# Interface replacements in a minibinder against a TraR/DksA zinc finger protein

The target was a TraR/DksA C4-type zinc finger protein from Moraxellaceae.

Target sequence: MDDLIDKANEQAQRHRDAVIAAARLKQQALIANDTTECEDCEKPIGEKRKQYMPSATRCIPCQNEFEAWERRR

Starting binder sequence: PLFNVSGASPGELAVLLQRARDIRDNARDGEFSESELRQNIVNILDVAGDHEGIRRVRSAESMEELIRLLEALIAALERALAAH

This is the structural model for those sequences.
């Protein structure tokens, strides 16, 4: 009985720590937006990209071009 | 070691490891620019409290180096979680 209670408490603590860590990761994310078409070329950004970069406003090729331009400026 | 994630608790390590693996899979699929990948790795290290690791990732100069660092971070997270 005590072993089951102890394991339940450990699982609850792991869950709380996980929720806090996930919240910290979310706070560090750039502000999400509803942009679904690239601001440079108007092609779709893609749902997978928006899922992992909610702040994205460019498709990958245009974002890469922009970053290359920034490095040379 | 390239990364020191020993300050993170088991619950934190599990979340950070899942996030790192998701980022690696998406980087392999070409879903990040170099700066976006760098920032996502830095975010994981910030939660883990590995400030030397952050400096190392911020100093990386190529996508290939960032991917190598991310693989090393995943390995470090796996070892730390297994130790608990």
């Amino acid at each position: 009985m005590d072993d089951l209670i102890d394991k339940a408490n450990e699982q609850a603590q792991r869950h709380r720590d996980a929720v806090i860590a996930a919240a910290r990761l979310k706070q560090q994310a750039l502000i999400a937006n509803d942009t679904t078409e690239c601001e440079d070329c108007e092609k779709p950004i893609g749902e997978k990209r928006k899922q992992y970069m909610p702040s994205a406003t460019r498709c990958i090729p245009c974002q890469n071009e922009f970053e290359a331009w920034e490095r040379r400026r | 070691p390239l990364f020191n994630v020993s300050g993170a608790s088991p619950g934190e390590l599990a979340v950070l490891l899942q996030r790192a693996r998701d980022i690696r899979d998406n980087a392999r699929d070409g879903e990040f620019s170099e700066s976006e990948l760098r920032q996502n790795i830095v975010n994981i290290l910030d939660v883990a409290g590995d400030h030397e690791g952050i400096r190392r990732v911020r100093s990386a100069e190529s996508m290939e180096e960032l991917i190598r660092l991310l693989e090393a971070l995943i390995a470090a997270l796996e070892r730390a979680l297994a130790a608990h």

All structures and binding effects described here were computed, and would need testing by experiment.

## The central loop and the start of helix 2

The first trial made three replacements in the binder, Leu16Ala, Ser33Arg and Ser35Lys, and the predicted outcome for binding was a steep decline. Binder Leu16 had rested against target Leu25, and both serines had hydrogen-bonded to target Glu67. The variant could not be placed reliably on the target. Lost nonpolar surface or crowding by the long basic side chains may have been responsible. The starting design remained the template, the best design so far and the basis for the next trial.

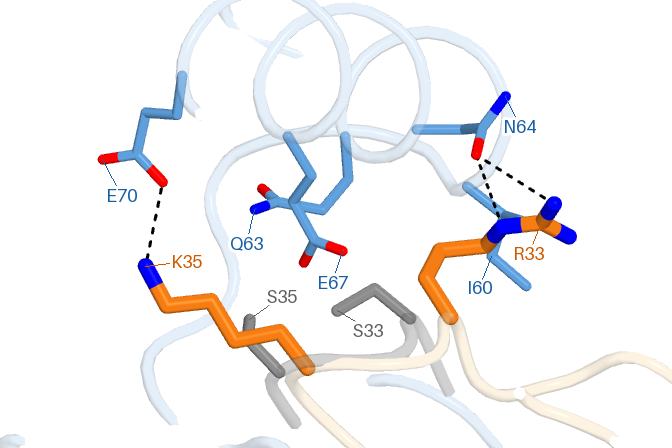
Ser33Arg and Ser35Lys are shown with target Ile60, Gln63, Asn64, Glu67 and Glu70, with old side chains gray, new ones orange and target residues blue. Here and below, any dashes link polar atoms that lie close in one sampled model; the text counts only contacts that most of the models share.

With Asp22Glu, Glu34Lys and Glu36Asp, predicted binding suffered badly. Binder Glu22 gained a hydrogen bond to target Tyr52, Lys34 formed a backbone hydrogen bond with target Asn64, and Asp36 kept the salt bridge to target Arg49. However, binder Phe32 lost target Met53, and Ser33 traded its hydrogen bond to target Glu67 for contact with Gln63. The neighbouring loop may therefore have been seated less well.

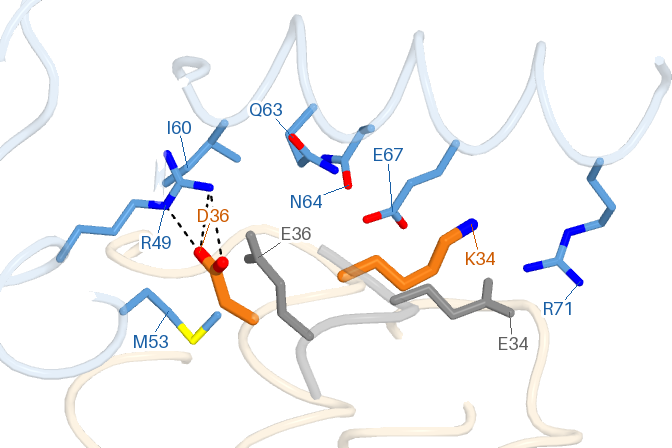
Glu36Asp and Glu34Lys are shown with target Arg49, Met53, Ile60, Gln63, Asn64, Glu67 and Arg71.

In the variant carrying Gly30Arg and Glu36Arg, modelled binding was far weaker than in the template. Binder Gly30 had only grazed target Ile60, whereas Glu36 had paired with target Arg49 and lain against Met53. No dependable complex emerged. Arginine at position 36 would be expected to repel target Arg49, although losing the flexible glycine could also have strained the loop.

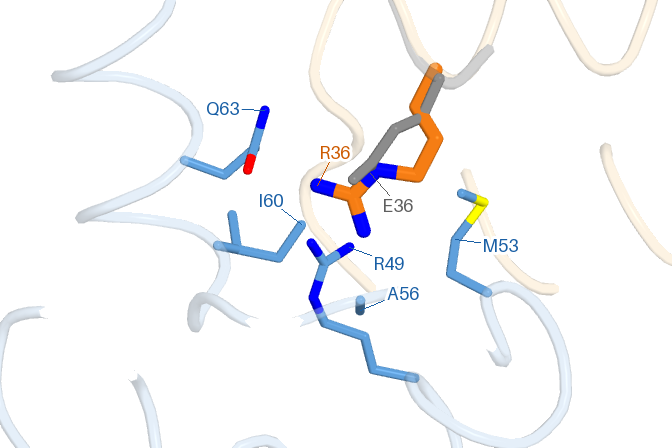
Glu36Arg is overlaid on the template's pose, with target Arg49, Met53, Ala56, Ile60 and Gln63.

For Asn26Trp, Ser33Glu and Glu36Lys, the computed binding outlook was strongly negative. Binder Asn26 had touched target Tyr52, Ser33 had bonded to target Glu67, and Glu36 had paired with target Arg49. The variant's placement was uncertain, but the template's geometry would have put acid beside acid and base beside base, a plausible source of repulsion.

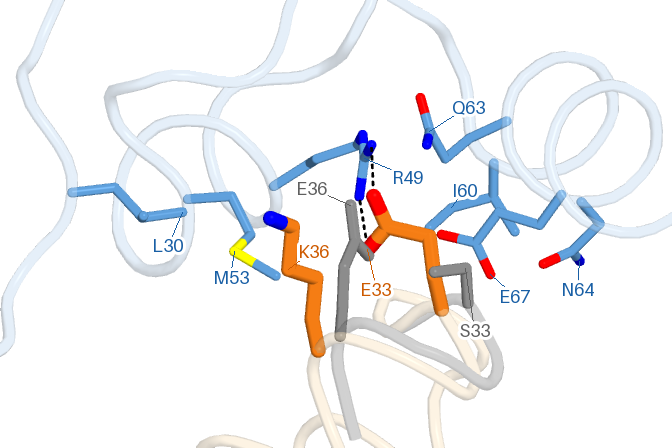
Ser33Glu and Glu36Lys are shown with target Leu30, Arg49, Met53, Ile60, Gln63, Asn64 and Glu67.

## Helices 1 and 2 and their connecting loop

The next trial introduced Glu12Phe, Asp22Gly and Ser35Asn, and the predicted outcome was an improvement in binding. In helix 1, Glu12 had contacted target Ala21, while Phe12 also reached target Asp17 and Ile20. The ring plausibly covered more nonpolar surface and removed a negative charge near that aspartate. Binder position 22 still only brushed target Tyr52, and Asn35 kept the backbone hydrogen bond to target Glu67, with packing in place of the serine's other hydrogen bond. The contributions were not separated, and all three replacements entered the template.

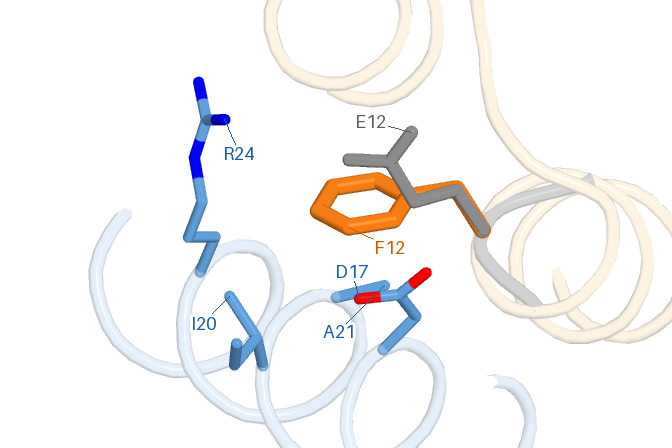
Glu12Phe is shown with target Asp17, Ile20, Ala21 and Arg24.

With Asn26Trp and Val47Leu, modelled binding suffered severely. Binder Trp26 added a hydrogen bond to target Tyr52, and Leu47 reached target Gln28 while retaining Arg24 and Leu25. Binder Val15, however, lost contact with target Ala22. The bulkier side chains may have disturbed the fit of the helices, but the contacts did not explain so large a decline.

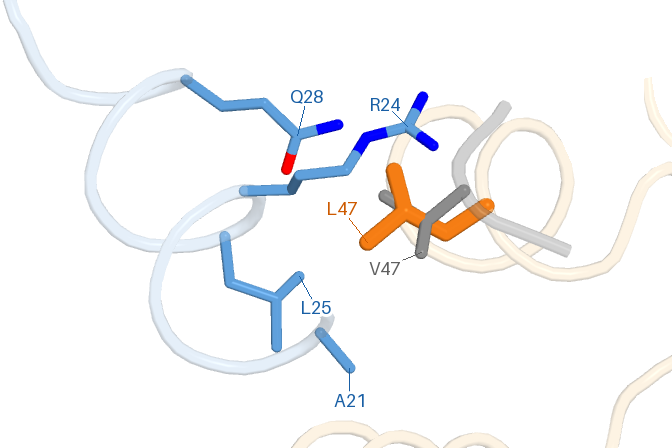
Val47Leu is shown with target Ala21, Arg24, Leu25 and Gln28.

In the Arg19Ile, Phe32Trp and Leu81Met variant, binding was predicted to be much weaker than in the template. Binder Arg19 had lain across target Leu25 and Tyr52, Phe32 had sat against target Tyr52 and Met53, and Leu81 in helix 4 had scarcely reached target Arg14. No credible bound arrangement was found. Tryptophan may have been too large for the loop site, or branched isoleucine unable to span the surface that arginine had covered.

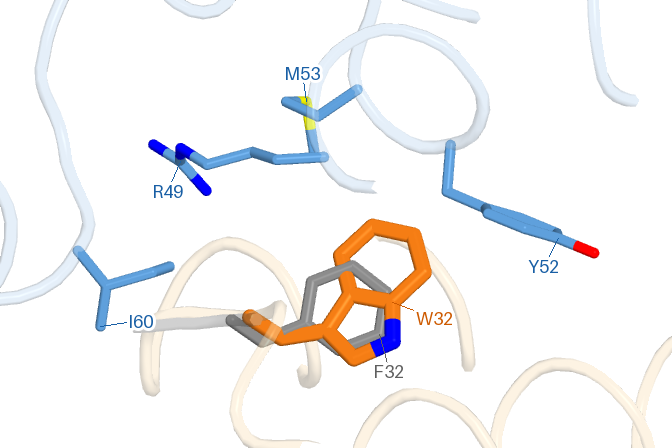
Phe32Trp is shown with target Arg49, Tyr52, Met53 and Ile60.

For Phe12Arg, Arg19Lys and Glu36His, the predicted binding outlook was very poor. The replacements removed the binder's ring from target Asp17, Ile20 and Ala21, altered the side chain over target Leu25 and Tyr52, and withdrew the acidic partner of target Arg49. The complex was too uncertain to assign new contacts, but losing both nonpolar packing and a salt bridge was a reasonable explanation.

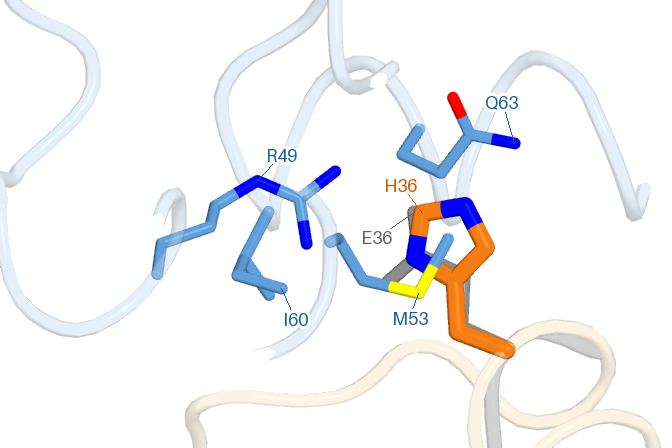
Glu36His is overlaid on the template's pose, with target Arg49, Met53, Ile60 and Gln63.

Another trial introduced Glu31Asp and Asn35Ile, and the computed outcome for binding was a decline. Binder Asp31 preserved the backbone hydrogen bond to target Arg49 but no longer leaned on Lys48, presumably because it was one methylene shorter. Binder Ile35 met target Glu67 much as asparagine had, although its branched, nonpolar side chain may have suited that acidic neighbour less well.

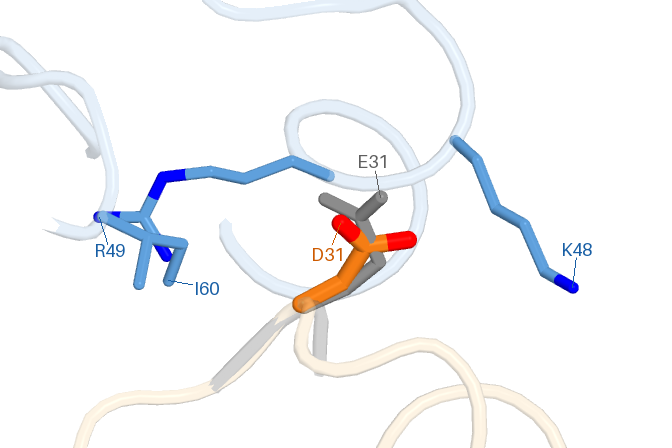
Glu31Asp is shown with target Lys48, Arg49 and Ile60.

With Ala14Tyr, Glu36Val and Asn43Tyr, predicted binding fell sharply. Binder Ala14 had made marginal contact with target Arg14, and Asn43 had met target Gln28 through packing and a backbone hydrogen bond. The variant had no well-defined position on the target. Valine could not reproduce the salt bridge to target Arg49, and either tyrosine might have added more bulk than the interface allowed.

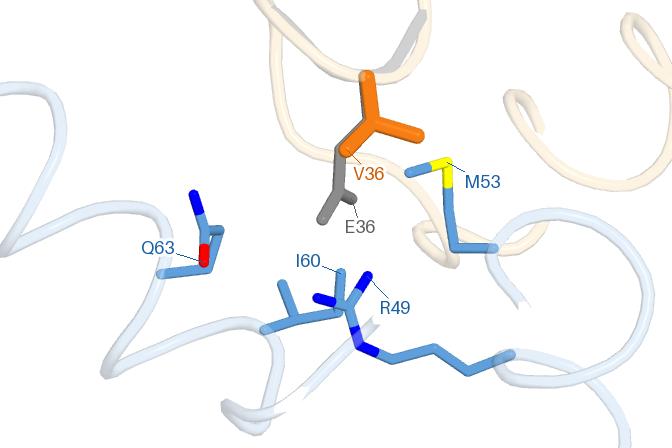
Glu36Val is overlaid on the template's pose, with target Arg49, Met53, Ile60 and Gln63.

## The surfaces around target Gln28 and Tyr52

In the Ile23Val and Asn43Pro variant, modelled binding was stronger than in the template. Binder Val23 maintained contact with target Tyr52. Pro43 gave up the backbone hydrogen bond to target Gln28 but stayed against that residue, and binder Asp46 gained packing there. Compact side chains may have let the helices settle more closely, although neither replacement was tested alone. Both were carried forward.

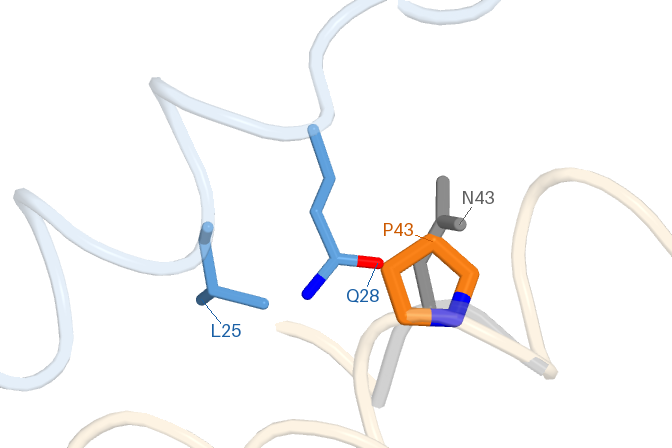
Asn43Pro is shown with target Leu25 and Gln28.

For Arg19His, Phe32Leu and Met63Leu, the computed binding outlook was positive. Binder His19 still covered target Leu25 and Tyr52, Leu32 still met target Tyr52 and Met53, and position 63 made no lasting target contact before or after. Binder Asn26 gained a hydrogen bond to the backbone of target Lys48, and Glu34 gained a salt bridge to target Arg71. The smaller interface residues may have permitted a closer approach, with gains that outweighed the new proximity of binder Glu36 to the like-charged target Glu67. All three replacements joined the template.

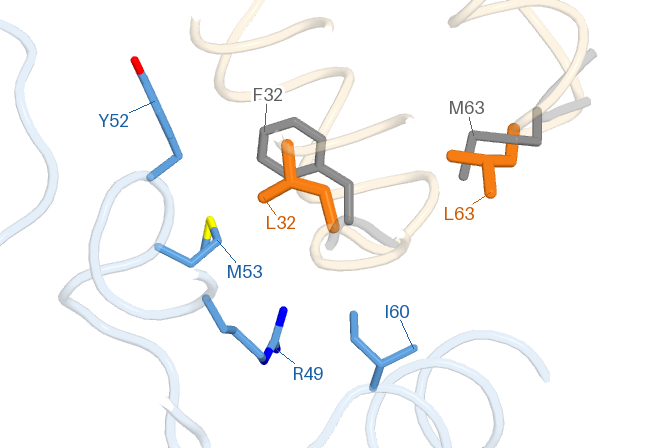
Phe32Leu and Met63Leu are shown with target Arg49, Tyr52, Met53 and Ile60.

The binder next received Asn35Lys and Val47Glu, and the predicted outcome was a large decline in binding. Both formed salt bridges, Lys35 with target Glu70 and Glu47 with target Arg24. Yet Glu47 lost the valine's packing against target Ala21 and Leu25, binder His19 and Leu32 left target Tyr52, and binder Asn26 lost its bond to target Lys48. The added charge pairs apparently could not compensate for the disrupted nonpolar contacts.

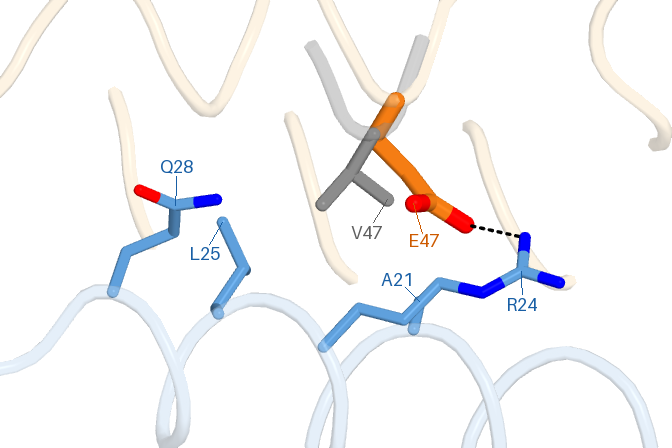
Val47Glu is shown with target Ala21, Arg24, Leu25 and Gln28.

With Gly30Ala, Glu31Arg and Leu32Met, modelled binding suffered. Binder Ala30, like the glycine, only skimmed target Ile60. Arg31 kept the glutamate's contacts but placed a positive charge beside target Lys48, which lost its bonds to binder Asn26 and Asp29. Binder Met32 retained target Met53, but neither it nor His19 still lay against target Tyr52. Charge repulsion and looser packing probably both contributed.

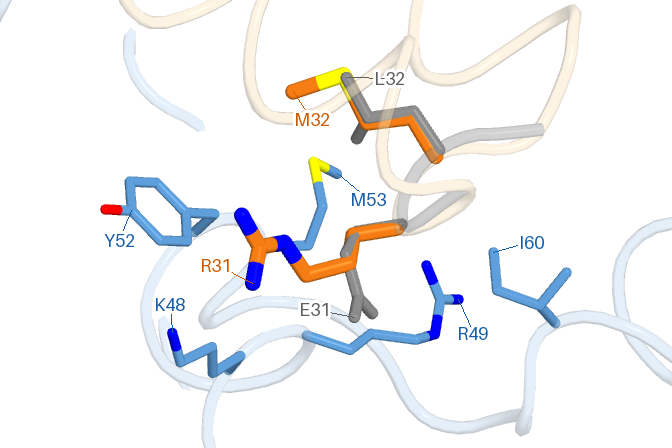
Glu31Arg and Leu32Met are shown with target Lys48, Arg49, Tyr52, Met53 and Ile60.

## The target helix around Asp17 and Arg24

In the Phe12Glu, Asp25Glu and Asn35Ser variant, predicted binding was far weaker than in the template. Binder Glu12 lost target Ile20 and returned an acid to the vicinity of Asp17. Ser35 kept only the backbone hydrogen bond to target Glu67, position 25 remained without a stable contact, and binder Leu32 slipped off target Tyr52. Reverting positions 12 and 35 together supported the value of the earlier replacements without distinguishing between them.

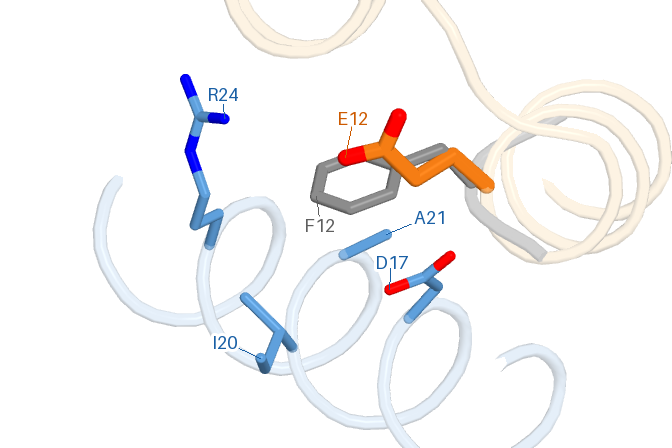
Phe12Glu is shown with target Asp17, Ile20, Ala21 and Arg24.

For Pro10Asp, Val23Leu and Asp46Pro, the computed binding outlook was strongly negative. Binder Asp46 had held target Arg24 through a salt bridge and a backbone hydrogen bond, and had also bonded to target Gln28. Proline kept none of these. Asp10 lost a glancing contact with target Arg14, while Leu23 stayed on target Tyr52. The binder shifted, separating its Ser9, Phe12 and Val15 from target Asp17, Ala21 and Ala18, respectively. Loss of the aspartate's bonds, perhaps with distortion of helix 2, was a likely contributor.

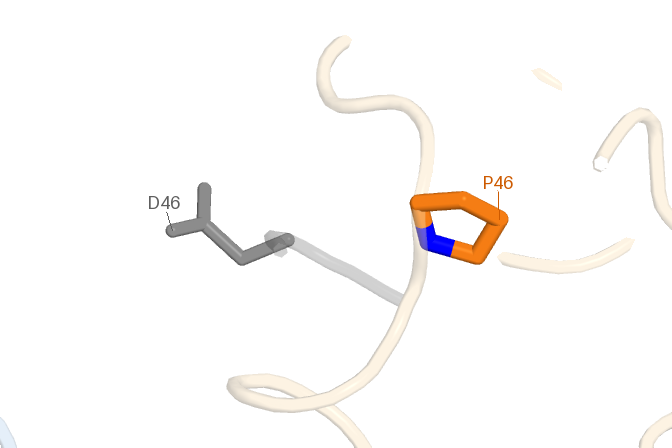
Asp46Pro is shown with the template overlaid on the new pose, where no target residue was near enough to draw.

## The complete interface

The best design was the template established in the twelfth trial, which was predicted to bind far better than the starting design. It carried Glu12Phe, Arg19His, Asp22Gly, Ile23Val, Phe32Leu, Ser35Asn, Asn43Pro and Met63Leu.

Final binder sequence: PLFNVSGASPGFLAVLLQHARGVRDNARDGELSENELRQNIVPILDVAGDHEGIRRVRSAESLEELIRLLEALIAALERALAAH

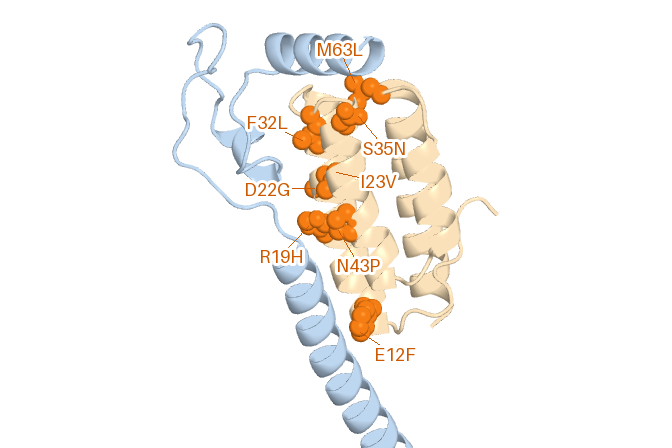
The final complex is shown with the target pale blue, the binder pale orange and side chains that differ from the start as orange spheres.

Because every trial combined replacements, preferences at single positions remained inferences. Along the target helix from Asp17 to Gln28, the predictions favored a largely nonpolar binder face: an aromatic ring at 12, aliphatic residues at 15 and 16, and compact residues such as Pro43 and Val47. Binder Ser9 and an acid at 46 supplied the flanking polar bonds. Around target Tyr52 and Met53, they favored modestly sized binder side chains, namely His19, Val23, Asn26 and Leu32.

The predictions also favored binder acids at 29, 31, 34 and 36, facing target Lys48, Arg49 and Arg71, and small neutral polar residues at 33 and 35 beside target Glu67. Every variant that replaced binder Glu36, even with aspartate, fared far worse. The predictions argued against positive charges in the binder from 30 to 36, tryptophan at 26 or 32, proline at 46, and charged residues at 12 or 47, even where a new salt bridge formed in exchange for nonpolar packing.